Side-chain edits in a minibinder designed against an ADP-ribosylation factor

The target is an ADP-ribosylation factor from Brachionus, with the sequence: MGVILSKISCIFESLRYDPARILLLGLDSVGKTTILYKMHLNQTLPTLPTIGFNVETLEPVEGLRLHVWDIGGQDKLRGIWKFYLKNCEGLFYVVDSSDRERIELARNELYNLLDFEDMKKIPVIIIANKQDIESSMSLNDIEKFMRLNEIKNPYHVYGTCATTGEGLVKAFSHMTEMIKENRGLV

The starting binder, and first template, is: SDADLTEEDRELLREYMMSQLRDYVENGAIETEDQLNELVDQHSDITGYPLLLEEIRKEMRAYLEAYQ

In silico complex, binder last:
């Protein structure tokens, strides 16, 4: 078991009897697959080609159920998203820190997602991926360009590098703290 | 649970799932019952509507067999 996965397993141990359902979402090509691979999850993903809406469910450690799909693309499919958002307790929203051209799209899609009834009160962690790239937006720039101060959800931003795993353990640790607070456990 | 579905929402999700799964069979993305089951199981777990997804599985199993 890799070092990152072992630490995440420890973080979620207290939730093993009532696993947290957490979303991992973002535009395509922001590094969601690389994050899953670093957690040794890529081998369990479906091998079917993506045609439209491809939703994946993973349980990388006891206590964590992770639901993954790409946001954006087909507006017609938004009518069925509500069936996939229910009972979720947290959102990891992945953005590509180096992609200034798509940051406004990423913002707009996040806002559309948070308008769903089941998303109104869940904690949000923005995973600012690809911080290792020199030209990447700073965390302050991402917060500004995405207008995160205007969302009503509790939120935090963590800089990450999916290829090294830097920042992921902290992001997962903070998410569990917020979920436990919402459940009344701390 | 399936008890939480309105008739309108049930039909919306059913039409979407059937359309996508038929396309997967027709384009070769689903060739075996195991591939069908894996995809149906994934959606059943996420949505929490096991009775609806079981109906879909049964129809798509028949469709897959007939298509081949």
């Amino acid at each position: 078991m890799g070092v990152i996965l072992s630490k995440i397993s420890c973080i979620f141990e207290s939730l093993r009897y009532d696993p947290a359902r957490i979303l991992l979402l973002g535009l395509d090509s922001v590094g969601k697959t690389t994050i899953l691979y670093k957690m040794h999850l890529n081998q369990t993903l479906p091998t079917l080609p993506t045609i439209g809406f491809n939703v994946e469910t993973l349980e990388p450690v006891e206590g964590l159920r992770l639901h993954v799909w790409d946001i954006g693309g087909q507006d017609k499919l938004r009518g069925i998203w509500k069936f996939y958002l229910k009972n979720c307790e947290g959102l990891f929203y992945v953005v590509d820190s180096s992609d200034r051209e798509r940051i406004e799209l990423a913002r707009n899609e996040l806002y559309n997602l948070l308008d769903f009834e089941d998303m109104k009160k869940i904690p949000v962690i923005i995973i600012a991926n690809k911080q290792d790239i020199e030209s990447s937006m700073s965390l302050n720039d991402i917060e500004k360009f995405m207008r995160l101060n205007e969302i009503k959800n509790p939120y935090h931003v963590y800089g990450t590098c999916a290829t090294t795993g830097e920042g992921l353990v902290k992001a997962f640790s903070h998410m569990t703290e917020m979920i436990k607070e919402n459940r009344g456990l701390v | 649970s399936d008890a939480d579905l309105t008739e309108e929402d049930r039909e919306l999700l059913r039409e979407y799932m059937m359309s996508q799964l038929r396309d997967y069979v027709e384009n070769g993305a689903i060739e075996t019952e195991d591939q069908l089951n894996e995809l149906v199981d994934q959606h059943s777990d996420i949505t929490g509507y096991p009775l609806l997804l079981e109906e879909i599985r049964k129809e798509m199993r028949a469709y897959l067999e007939a298509y081949q």

All structures and effects described here are computed predictions, plausible but not verified by measurement.

The first mutant combines N27->A, Q35->F, I46->L and T47->L. Binder N27 grazes target I51, Q35 has no steady partner, I46 packs against target V55, T57 and Y84, and T47 against target F83 and Y84. The mutant underperforms the template in silico. F35 reaches target L48, but L46 trades target T57 for H67, and binder L12 loses target F83. Added hydrophobic bulk may disturb the fit around this aromatic patch.

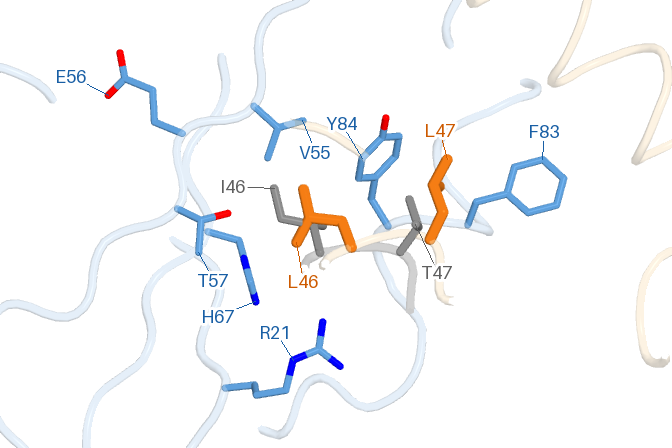
I46->L and T47->L near target V55, T57, H67, F83 and Y84, with old side chains gray, new ones orange and target residues blue. Only one of the repeated predictions is pictured each time, with dashes for its possible hydrogen bonds; the discussion ignores those that don't recur across predictions.

Next come D4->E, I30->L, L39->F and Y49->W. In the template, L39 rests on target L48 and Y49 hydrogen-bonds to target K86, which D4 only brushes; I30 has no lasting contact. In silico, this mutant underperforms. It has no reliable pose, although losing the tyrosine hydroxyl is one possible cost.

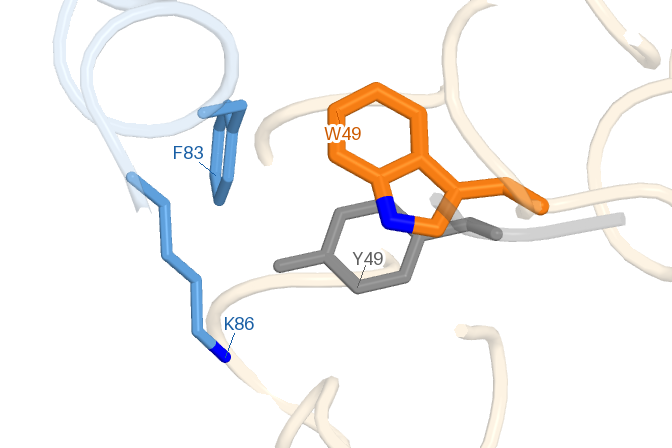
Y49->W beside target F83 and K86.

The edits I30->F, L39->M, D45->W and T47->D replace the unengaged I30, the contact with target L48, a salt bridge to target R65, and packing on target F83 and Y84. The result underperforms by a wide margin in silico, and the model cannot place it confidently. Tryptophan cannot keep the salt bridge, and aspartate would probably be costly to bury against aromatic rings.

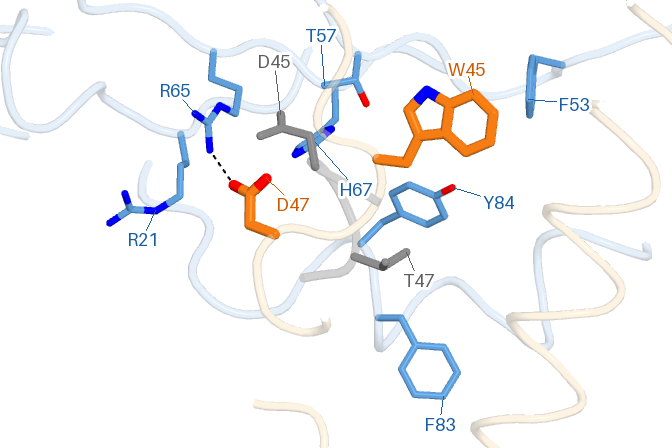
D45->W and T47->D near target R65, F83 and Y84.

Another mutant carries L12->Y, Q35->R, I46->M and Y49->V. Binder L12 lies against target I80 and F83, I46 covers target V55, T57 and Y84, Y49 holds target K86, and Q35 is free. It greatly underperforms in silico. No dependable pose emerges, perhaps because both helices have their packing altered at once.

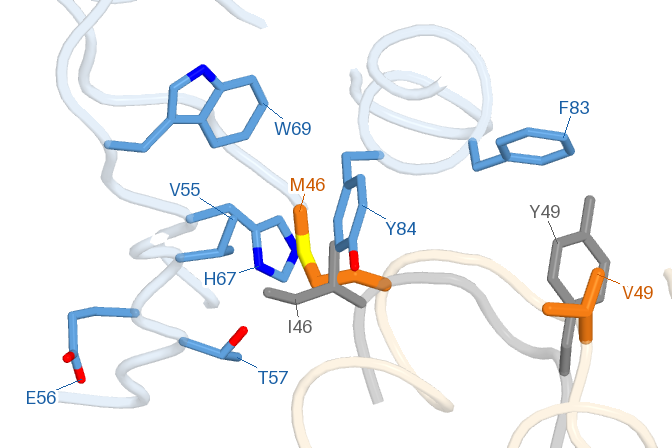
I46->M and Y49->V near target V55, T57, F83 and Y84.

D9->N and L13->D both alter the binder's first helix, where the original residues pack on target F83 and D9 also pairs with target K82. In silico the pair underperforms heavily, leaving the pose uncertain. A likely reading is that it removes a useful charge while placing another against a nonpolar ring.

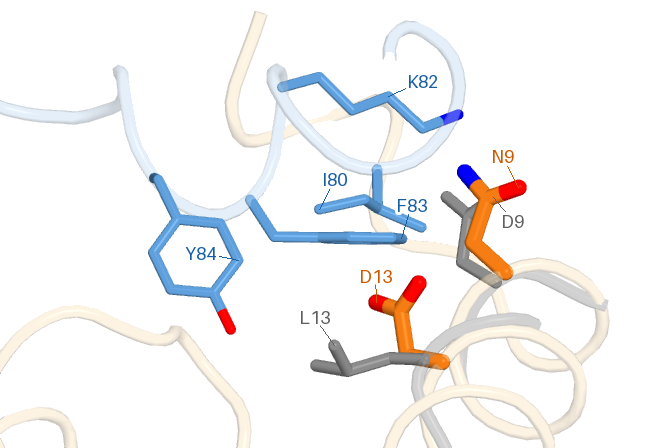
L13->D and D9->N, laid onto the template's pose, near target K82 and F83.

The same helix receives D9->E, L12->E, L13->I and Y16->R. The first three original residues share target F83, while Y16 sits against target F53, L77 and I80. This mutant also underperforms severely in silico. Without a trustworthy pose the cause is open, but arginine seems a poor match for the hydrophobic surface under Y16.

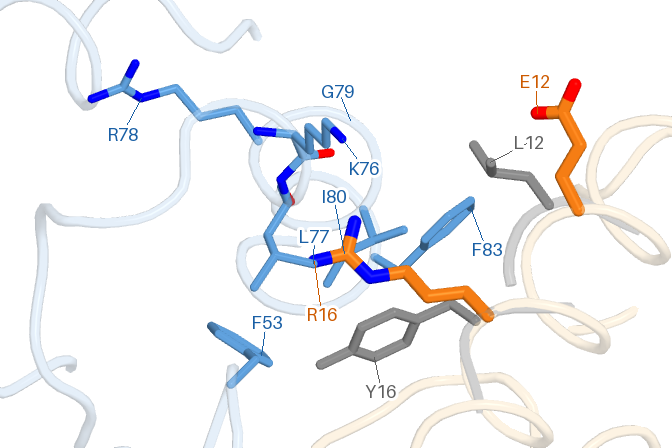
Y16->R and L12->E, laid onto the template's pose, near target F53, L77, I80 and F83.

In S1->E, L5->F, L13->R and A29->N, the outgoing S1 and L5 skim target K86 and F83 respectively, L13 packs on target F83, and A29 on target P49. The mutant markedly underperforms in silico and finds no settled pose. As with the earlier aspartate, a charge at position 13 may be unwelcome.

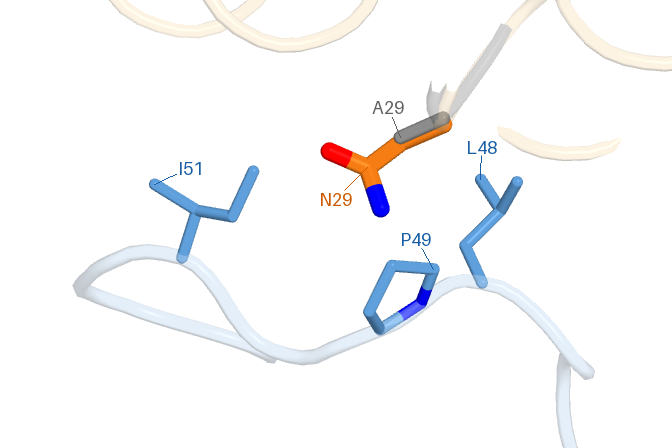
A29->N, laid onto the template's pose, near target L48, P49 and I51.

D9->G, N27->G, A29->M and I46->V change residues that meet, in turn, target K82 and F83, the edge of I51, P49, and the patch around V55. In silico, the combination underperforms badly. Its placement is unresolved; the salt bridge to target K82 cannot form, and the glycines could loosen the first helix.

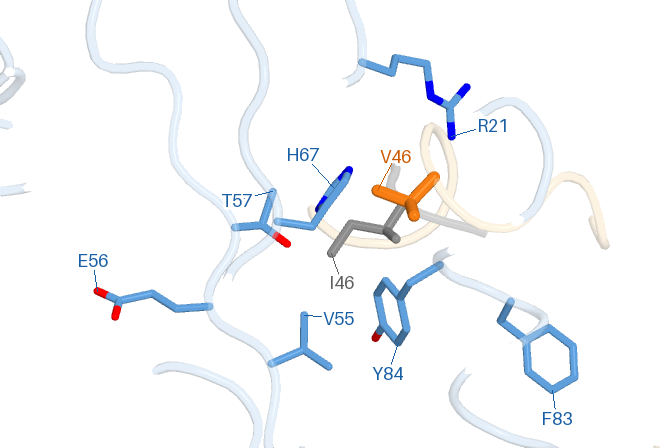
I46->V near target V55, T57 and Y84.

N27->L and I46->Q make a polar residue at the fringe of target I51 nonpolar, and do the reverse over target V55, T57 and Y84. This mutant underperforms in silico. The binder shifts: L27 meets target F53, and Q46 hydrogen-bonds to target W69 and the backbone of Y84 and K86. Meanwhile binder L12 leaves target F83 and Y24 leaves target I51, so the new bonds apparently fail to repay the displaced packing.

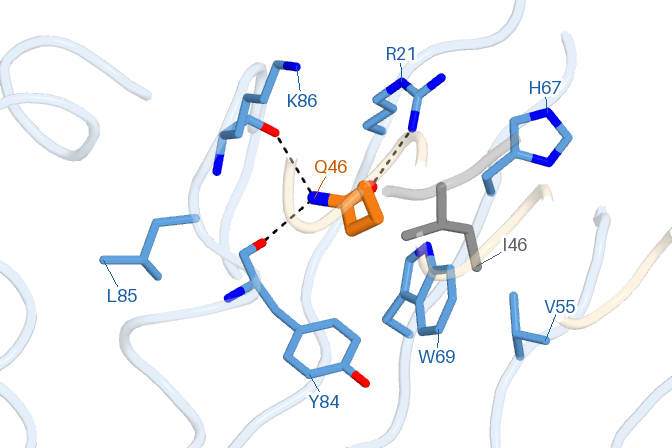
I46->Q near target W69, Y84 and K86.

L12->Y is then paired with N27->Q, replacing the leucine on target I80 and F83 and the asparagine that grazes target I51. The template is retained, since the mutant underperforms in silico. No pose is secure enough to explain why, though tyrosine may be too bulky here.

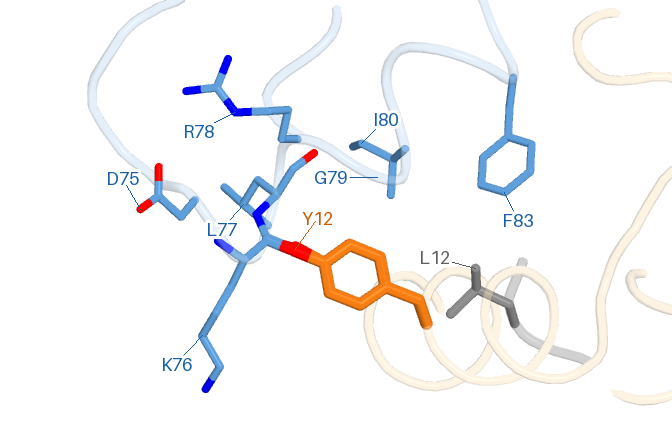
L12->Y near target G79, I80 and F83.

The following mutant has S1->W, I30->K, D45->W and I46->Y. S1 and I30 contribute little contact, whereas D45 pairs with target R65 and I46 covers target V55, T57 and Y84. It underperforms in silico. In a shifted pose, W45 finds no stable partner, Y46 merely brushes target T57, and binder T47 loses target F83 and Y84. The large rings seem to push the second helix out of position.

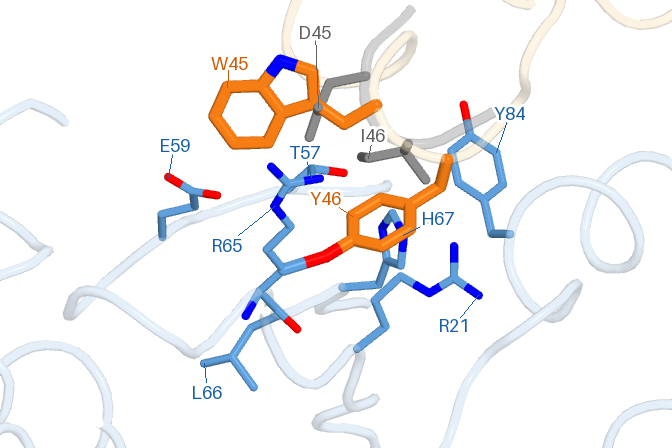
I46->Y and D45->W near target T57, R65 and Y84.

M17->I accompanies I46->F; the methionine only skims target Y84, on which the isoleucine packs. In silico this mutant underperforms too, with no convincing pose. Position 46 may have little room for a ring, although neither edit is tested alone.

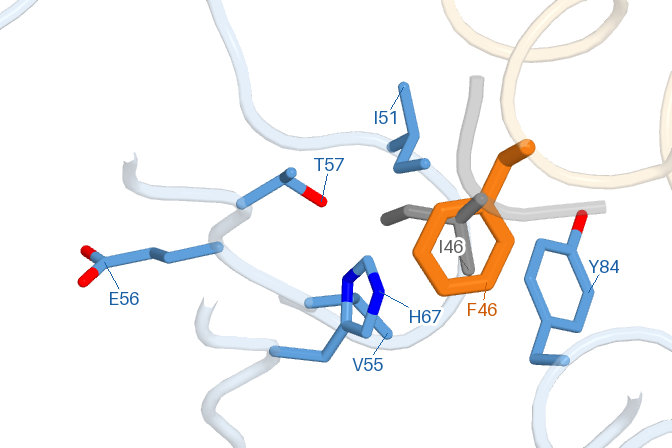
I46->F near target V55, T57 and Y84.

D23->A and E38->R replace an aspartate with no steady contact and a glutamate that lightly touches target P46. The mutant outperforms the template in silico and takes its place. A23 packs on target I51, while R38 has no regular partner and binder Y24 loses its hydrogen bond to the I51 backbone. A small nonpolar group may suit that isoleucine, or the very acidic binder may benefit from less negative charge.

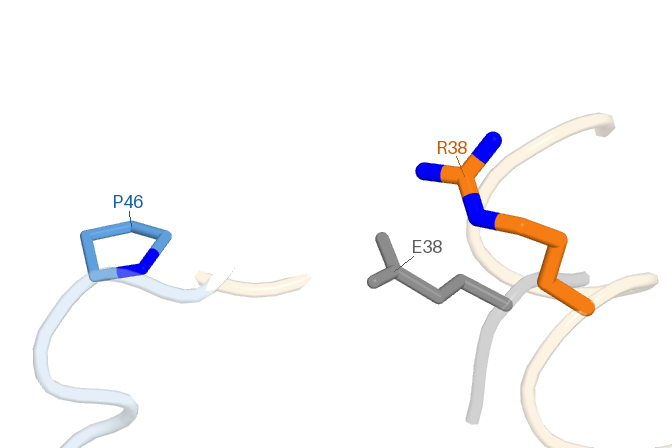
E38->R near target P46.

The new template receives L12->F, L13->G, Q20->V and Y49->F. Here L12, L13 and Y49 all pack on target F83, L12 also on I80, and Q20 on target I51 and G52. The mutant underperforms in silico. The pose moves, F12 favors target G79 and I80, and G13 hardly reaches target F83. Binder Y16 loses target F53 and D45 loses target R65, suggesting that reshaping the cover over F83 unsettles both helices.

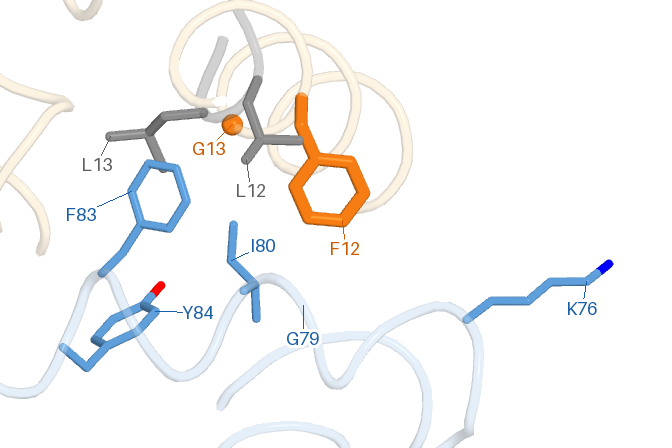
L12->F and L13->G near target G79, I80 and F83.

L12->E, Y16->F, Q20->L and D45->E are made together. Beforehand, L12 touches target I80 and F83, Y16 target F53, L77 and I80, and Q20 target I51 and G52, while D45 pairs with target R21 and R65. In silico the mutant outperforms the template, and all four edits are carried forward. E12 forms a salt bridge with target K82 while still packing on F83. F16 adds target Y84, L20 just reaches target F53, and E45 keeps target R65 and rests on T57. Glutamate plausibly suits position 12 because its carbon stem covers the ring while its tip meets the lysine. Its earlier appearance alongside Y16->R shows, however, that it is not sufficient.

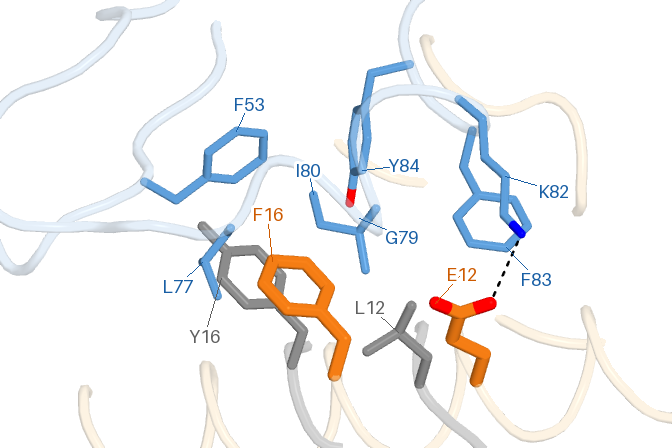
Y16->F and L12->E near target F53, L77, I80, K82, F83 and Y84.

E12->L and E45->D undo two of those edits, joined by A23->R and L39->F. The glutamates pair with target K82 and R65, A23 now only grazes target I51, and L39 packs on target L48. This mutant strongly underperforms in silico. L12 regains target I80 but cannot pair with K82, and D45 keeps target R65 but not T57. R23 and F39 retain their predecessors' contacts. The lost salt bridge may matter, but the contacts scarcely explain so large a drop.

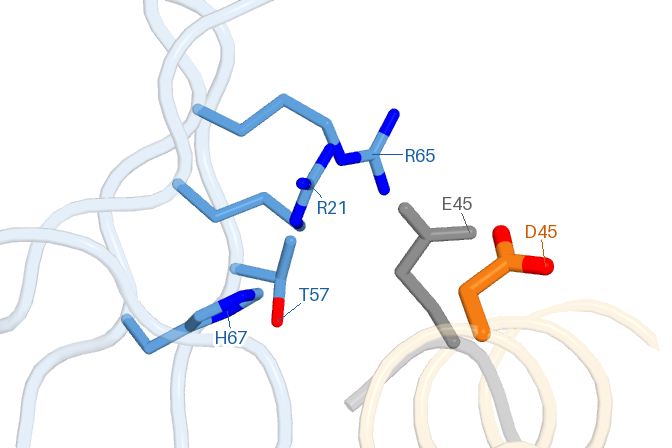
E45->D near target T57 and R65.

E8->A, E15->D, L39->N and L53->F involve only one residue in steady contact, binder L39 on target L48. The mutant outperforms in silico and becomes the template. N39 lightly touches target N54, and the other new residues stay off the target. Binder Y24 moves from target I51 to G52, and F16 loses target Y84. These contacts do not account for the gain, which might arise within the binder's own fold.

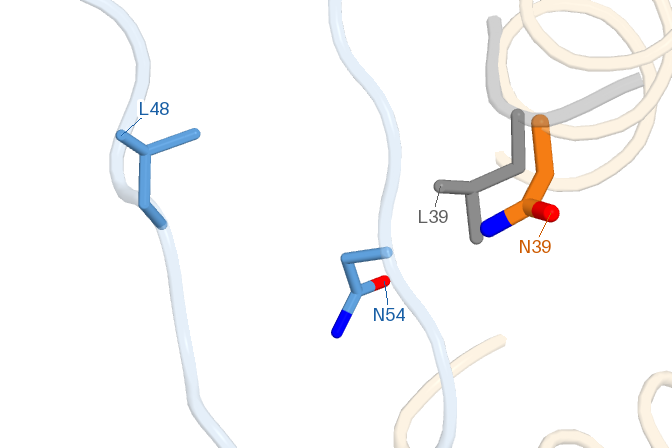
L39->N near target L48 and N54.

This last template is the best design overall, far outperforming the start in silico with a confidently predicted interface: SDADLTEADREELRDFMMSLLRAYVENGAIETEDQLNRNVDQHSEITGYPLLFEEIRKEMRAYLEAYQ

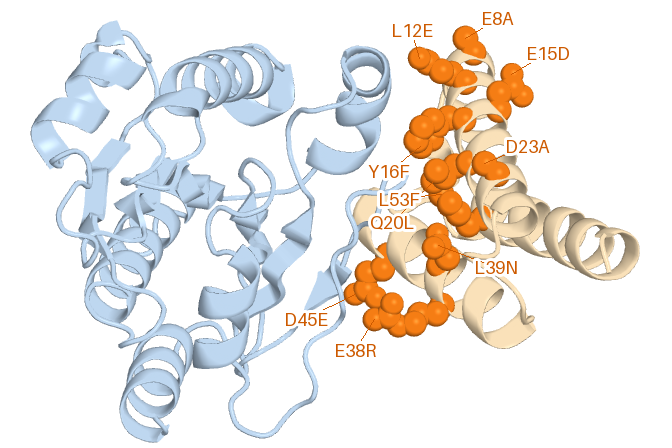
The final complex, with the target pale blue, the binder pale orange and side chains that differ from the start as orange spheres.

The predictions favor a binder that covers the target's hydrophobic surface and pairs with the charges around it. On the first helix, L13 and an aromatic F16 supply nonpolar packing, the former on target F83 and the latter on target F53, L77 and I80. Acidic D9 and E12 border F83 and pair with target K82, while Y24 hydrogen-bonds to target N54 and the F53 backbone. On the second helix, H43, I46 and T47 fit around target V55, F83 and Y84, with H43 hydrogen-bonding to Y84. Toward the edges, binder E45 pairs with target R65, R38 with target E56, and Y49 hydrogen-bonds to target K86.

Because the edits come in groups, the cautions are inferences. The predictions disfavor charge or glycine at binder position 13, arginine at 16, large rings at 12, 45 and 46, and loss of the acid at 9. Position 46 appears best left as isoleucine, since every mutant that replaces it underperforms in silico.